A glutamate on a strand of the target, an Ig-like domain-containing protein, places a negative charge in a binding site rich in leucine and valine. The binder modeled against this site is a 68-residue minibinder with three helices. All structures and outcomes described here are computed predictions, and none comes from an experiment.

Target sequence: MTTWAEFIDAEIPQPATITVEAFAGAGAHGPVYSAAVQVTDCVVDDTSRLVRVQTQDAAGSEKVSKTTVLCPPGTSAPAGSRVTLPSGRVTRVLVVAELDDHGLDLPSHVELSLE

Starting binder sequence: SLSGEEGLIIKSRMLRLAEELAESEEEFEELKRIIKEVVENPEGSKEEVLERLERKFEEFLRRREERN

Predicted structure:
Amino acid sequence: MTTWAEFIDAEIPQPATITVEAFAGAGAHGPVYSAAVQVTDCVVDDTSRLVRVQTQDAAGSEKVSKTTVLCPPGTSAPAGSRVTLPSGRVTRVLVVAELDDHGLDLPSHVELSLE
Amino acid sequence: SLSGEEGLIIKSRMLRLAEELAESEEEFEELKRIIKEVVENPEGSKEEVLERLERKFEEFLRRREERN
Repeated sequence: MTTWAEFIDAEIPQPATITVEAFAGAGAHGPVYSAAVQVTDCVVDDTSRLVRVQTQDAAGSEKVSKTTVLCPPGTSAPAGSRVTLPSGRVTRVLVVAELDDHGLDLPSHVELSLE
Repeated sequence: SLSGEEGLIIKSRMLRLAEELAESEEEFEELKRIIKEVVENPEGSKEEVLERLERKFEEFLRRREERN
């Protein structure tokens, strides 16, 4: 079974670094964020896709995610977190998912669907 | 053939979709078998592989609808 680090070393010549300011709650003057953390060994996919975001509506809401980032396991970026991409674009996390699958040779990682 | 990066992106994307679509562990395992079959024998470009996976997922959903 391949770890994320092993996969990056073998297959990704120029891995990305993002900056994550984890969402820490709503404050009197808008969202509150934790200190910025650089997350290395990421893969950025700038392909738009529709994602379903949980809302107060029973039906949920679909939003466009313009960028997906695949991050090392253990990356903490709850929905609402602020992310700065390598391009310098500042965006926010719509959906976070933790993925792995030994049968698909998919190393454990965290997927961030960004606005 | 697919690069390692292309394969990673396809697997991650399609696994997420399979998680959203499956209504049971049995369905999830079947959708994963579909992903594995296609990505282990890729023919064509990344776009063609994704299109083939999307068609197979749509056929799965159609068959499920016919049972219900």

Binder helix 1 supplies most of the starting interface. Its E5, L8 and I9 cover a largely hydrophobic target patch that includes W4, F7, I12, V43 and L70. Binder S12 hydrogen-bonds to target H109, and binder R16 pairs with the strand glutamate, E111. From helix 2, K32 forms a salt bridge with target D101, while I35 and K36 rest against target L104. Each mutant is made from the running best, initially this design, and compared with it.

E5Y in binder helix 1 is predicted to weaken binding greatly. Tyrosine lies against target I12 and V43, as glutamate does. Elsewhere, binder L15 gains contact with target L104, and binder K32 meets target H102 but loses its salt bridge to D101. That loss may contribute, but the local contacts do not explain so large a drop.

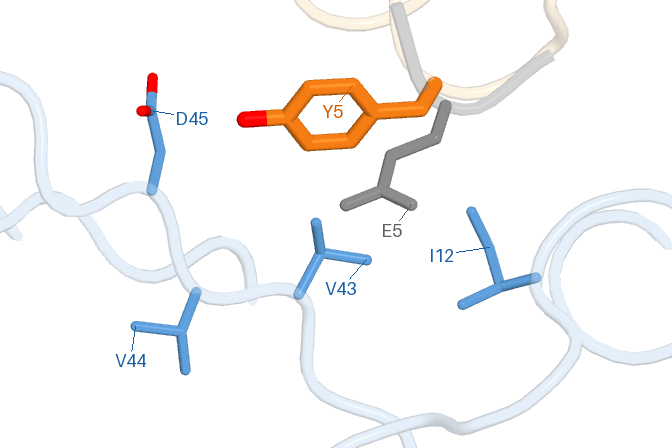
E5Y beside target I12 and V43, with the old side chain in gray, the new one in orange and target residues in blue. The close-ups each come from a single predicted structure, whose polar contacts are dashed; only those that persist from model to model count as bonds in the text.

As a variant of the running best, K11I in helix 1 is expected to be a much weaker binder. Lysine both touches target L104 and hydrogen-bonds to its backbone. Isoleucine contacts target L104 and L106, and binder L15 also reaches L104, but the hydrogen bond is gone. Extra hydrophobic contact seems a poor substitute for it.

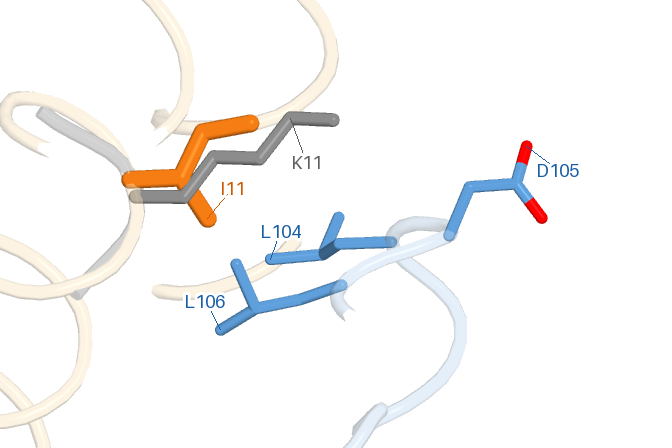
K11I with target L104, D105 and L106.

For predicted binding, K11Q is detrimental. The shorter, neutral glutamine only grazes target L104 and L106 and also lacks the backbone bond. Binder L15, F28 and K32 pick up contacts with target H102, while K32 loses its salt bridge and binder K36 leaves target L104. Both changes at position 11 suggest that lysine's reach to the backbone matters.

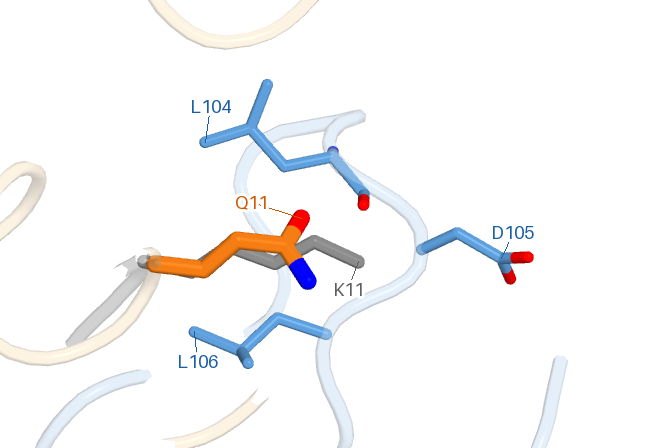
K11Q next to target L104 and L106.

The next mutant modeled is E5R, and it appears to enhance binding. Arginine keeps the contacts with target I12 and V43 and adds a hydrogen bond to the backbone of V44. Its long stem can cover nonpolar surface while its tip donates to a carbonyl, which glutamate cannot do. This mutant becomes the running best.

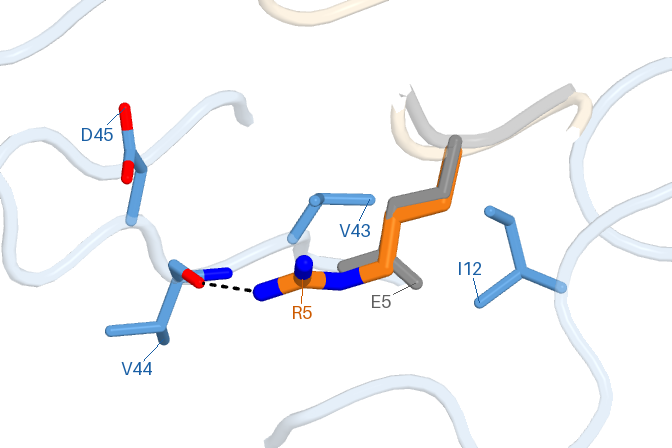
E5R with target I12, V43 and V44.

R5M in the binder weakens computed binding. Methionine still covers target I12 and V43 but cannot bond to the V44 backbone, and binder R16 now sits near the like-charged target R49. The comparison suggests that arginine's polar tip supplies something that packing alone does not.

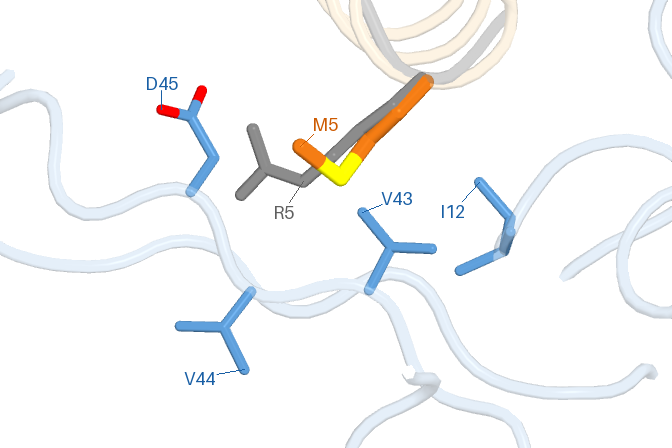
R5M with target I12, V43 and V44.

The mutant R5E/G7R/S12N/L53I is predicted to be a far weaker binder than the running best. Returning to glutamate removes the bond to target V44, and binder R16 again approaches target R49. Asparagine keeps the contacts that serine makes in the running best, touching target L70 and hydrogen-bonding to E111. Binder positions 7 and 53 have no stable target contact before or after. Losing R5 is a plausible cause, although the changes are not separated.

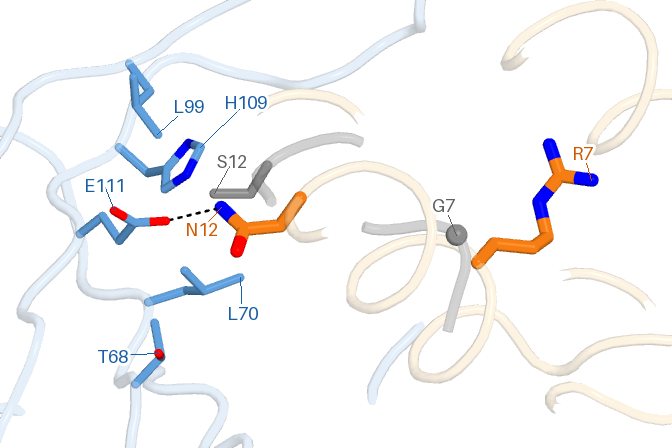
S12N and G7R, shown with target L70, H109 and E111.

For modeled binding, G4Y/K11W/R13E/K32M is strongly detrimental. The binder can no longer be placed reliably on the target, so its new contacts are unknown. The changes remove the lysines that bond to target L104 and D101, put a large ring where glycine skims target F7 and E11, and reverse the charge beside target R49. No single change can be blamed.

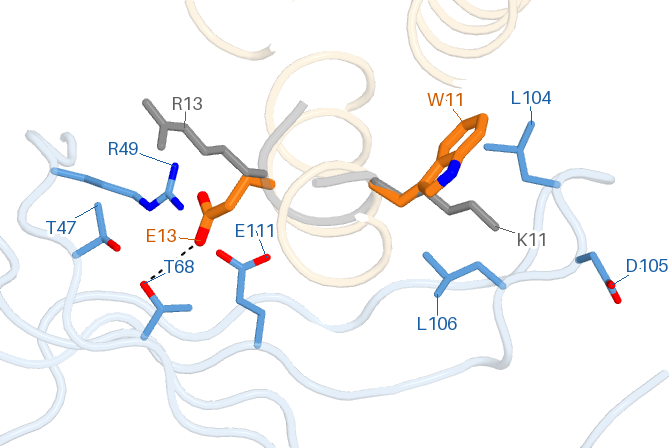
R13E and K11W, shown with target R49, L104 and L106.

G4A/E19L, with both changes in helix 1, appears in the model to leave binding unaffected. Alanine's methyl group settles against target F7 and E11, which glycine hardly reaches, while position 19 stays at the fringe of target L99. Binder L8 and L15 gain contact with target P107 and L104 respectively, and binder K46 pairs with target D45. These additions bring no clear benefit, and the changes are not kept.

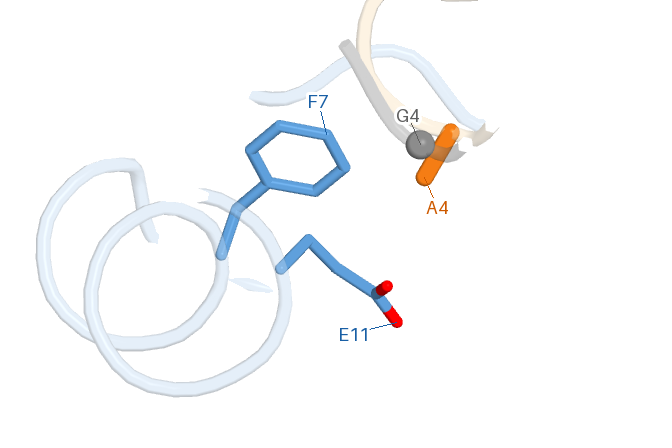
G4A, from G4A/E19L, with target F7 and E11.

G4A alone leaves predicted binding about as it is. Alanine again meets target F7 and E11, while binder R16 comes close to the positive target R49. A methyl group seems to be tolerated here without clear gain, and the running best keeps its glycine.

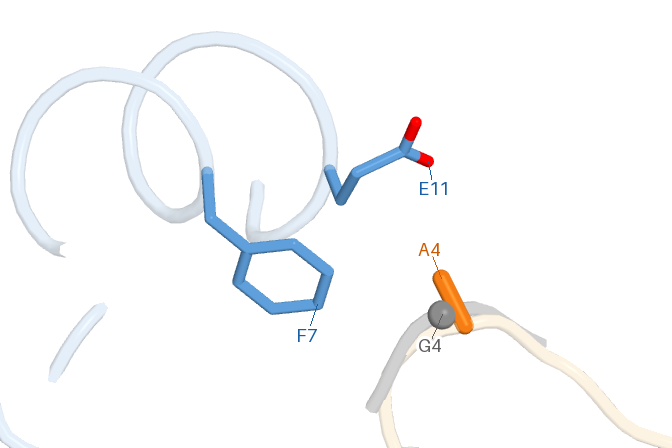
The single change G4A beside target F7 and E11.

Relative to the running best, R13Q/F28L/S45G/E51D is computed to be a stronger binder. In helix 1, R13 presses against target R49, bringing two positive charges together. With glutamine that pairing disappears, and the residue makes a backbone hydrogen bond to target E111. Binder K46 also gains a salt bridge to target D45. The other changes, in helix 2, a loop and helix 3, make no lasting target contact, so relief of repulsion is a likely but unisolated explanation. All four are carried forward.

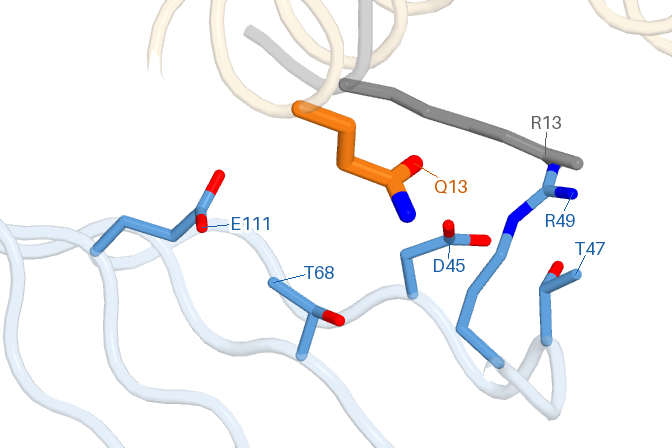
R13Q with target D45, R49 and E111.

For predicted binding, Q13R/E43P is detrimental. The restored arginine returns to target R49 and gives up the backbone bond to E111, while binder L15 replaces K36 against target L104. This fits a preference for a neutral residue at position 13, though the proline, in a binder loop without steady target contact, could also affect the fold.

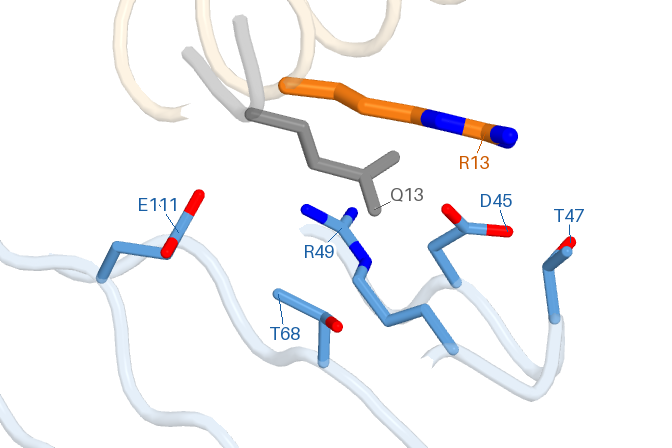
Q13R, from Q13R/E43P, with target R49 and E111.

The mutant modeled next is R5W/L8I/S12I/L15F, and it appears to impair binding severely. No reliable arrangement of the complex emerges. These helix 1 changes remove the side chains that hydrogen-bond to target V44, H109 and E111, and replace the leucines that cover target W4, F7, L70 and L99. Lost polar bonds and poorly fitting bulk may both contribute.

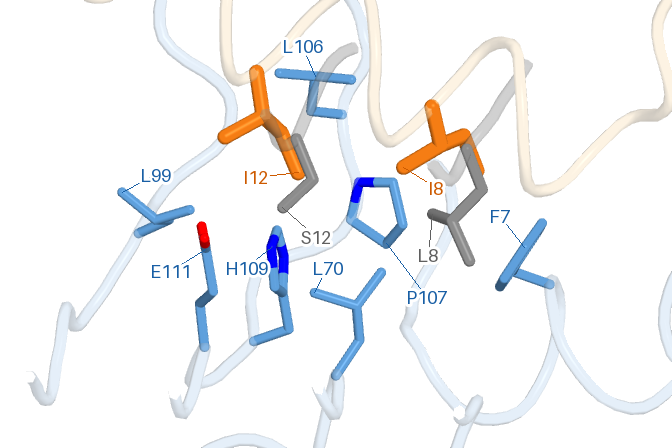
S12I and L8I with target F7, L70, H109 and E111.

G4A/L53V in the binder strengthens predicted binding. Alanine rests on target E11, which glycine only brushes, and binder K36 loses contact with target L104. Position 53, in helix 3, has no stable target contact as either residue. Because G4A alone is neutral in the earlier background, the gain may involve V53 adjusting the binder's own packing, but the contacts do not establish this. The pair joins the running best.

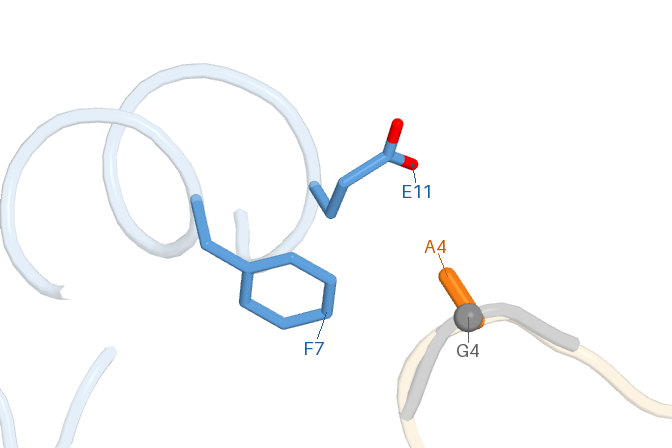
G4A, from G4A/L53V, with target F7 and E11.

As a variant of this design, I9H/S12W is expected to be a much weaker binder, and its position on the target is uncertain. Before the changes, binder I9 lies over target V43 and D45, and binder S12 sits against target L70 while bonding to both H109 and E111. Tryptophan is probably too large for serine's place, although the more polar histidine may share the blame.

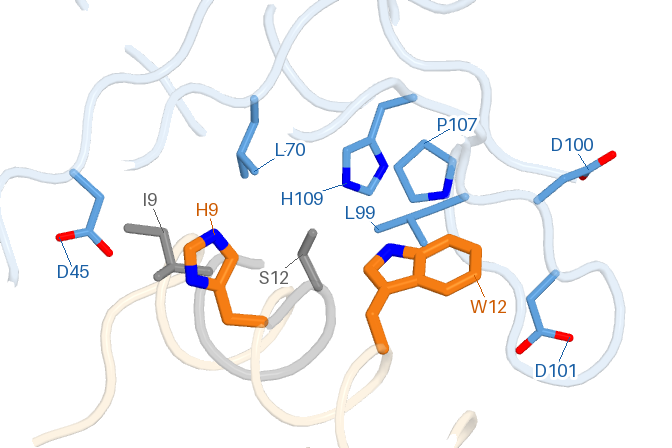
S12W and I9H with target D45, L70 and H109.

For computed binding, Q13R/E54D is highly detrimental. In the running best, binder Q13 touches target R49 and hydrogen-bonds to T68, while E54 in helix 3 forms a salt bridge with R49. Arginine keeps the backbone bond to target E111 and gains a salt bridge to D45, but loses the T68 bond and sets its charge beside R49. The shorter aspartate no longer reaches the target, and binder K32 loses its packing against target D101. Target R49 thus trades a partner for a like charge, which may explain the size of the drop.

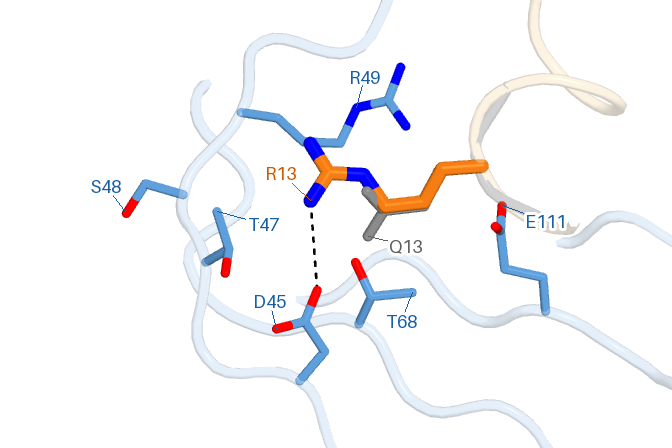
Q13R, from Q13R/E54D, with target D45, R49, T68 and E111.

When S12M/K46H is modeled, it appears to impair binding greatly, and no dependable bound structure results. Methionine lacks the hydroxyl with which serine can bond to target H109 and E111. Histidine, shorter than lysine and mostly neutral, is unlikely to reproduce the links from binder helix 3 to target D45 and T47. Either change could be responsible, and neither is kept.

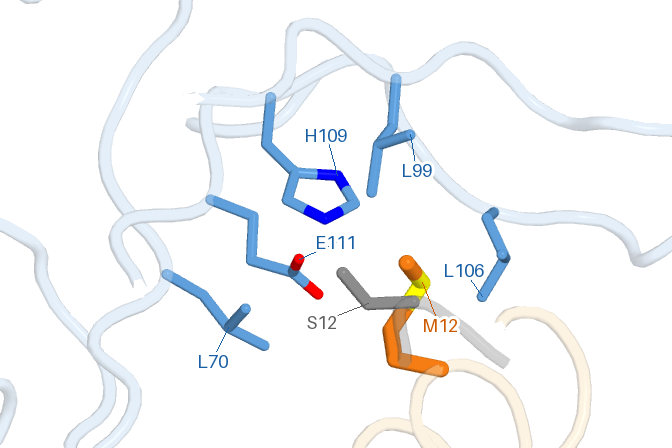
S12M with target L70, H109 and E111.

The best design overall carries G4A/E5R/R13Q/F28L/S45G/E51D/L53V and is predicted to bind far better than the starting design, with a confidently modeled interface.

Final binder sequence: SLSAREGLIIKSQMLRLAEELAESEEELEELKRIIKEVVENPEGGKEEVLDRVERKFEEFLRRREERN

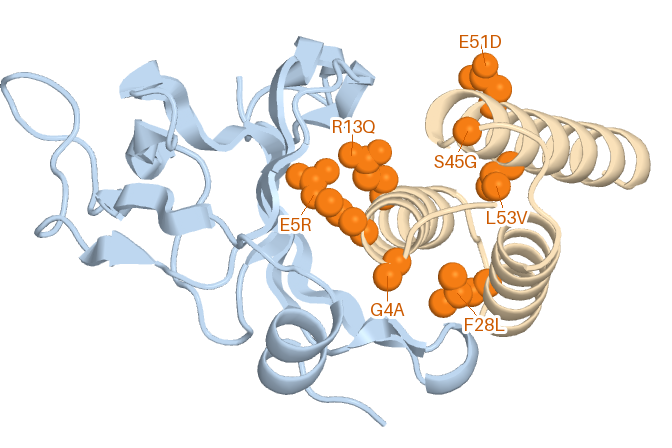
The whole final complex, with the target in pale blue, the binder in pale orange and the side chains that differ from the start as orange spheres.

Against this target, the predictions favor a helix 1 that combines hydrophobic packing with well-placed hydrogen bonds. Aliphatic side chains at binder positions 8, 9 and 15 cover target W4, F7, V43, L70, L99 and L106. Long donors at positions 5 and 11, arginine and lysine, reach the target backbone at V44 and L104, and these preferences have the support of single changes. Evidence from combined changes favors a small polar serine at position 12, by target H109 and E111, and a neutral glutamine at position 13, by target R49. Around this core, binder I35 covers target L104, and binder R16, K32, K46 and E54 offer opposite charges to target E111, D101, D45 and R49 respectively. The predictions disfavor trading the backbone-bonding side chains for hydrophobic or aromatic ones, and they suggest avoiding bulk at position 12 and positive charge beside target R49.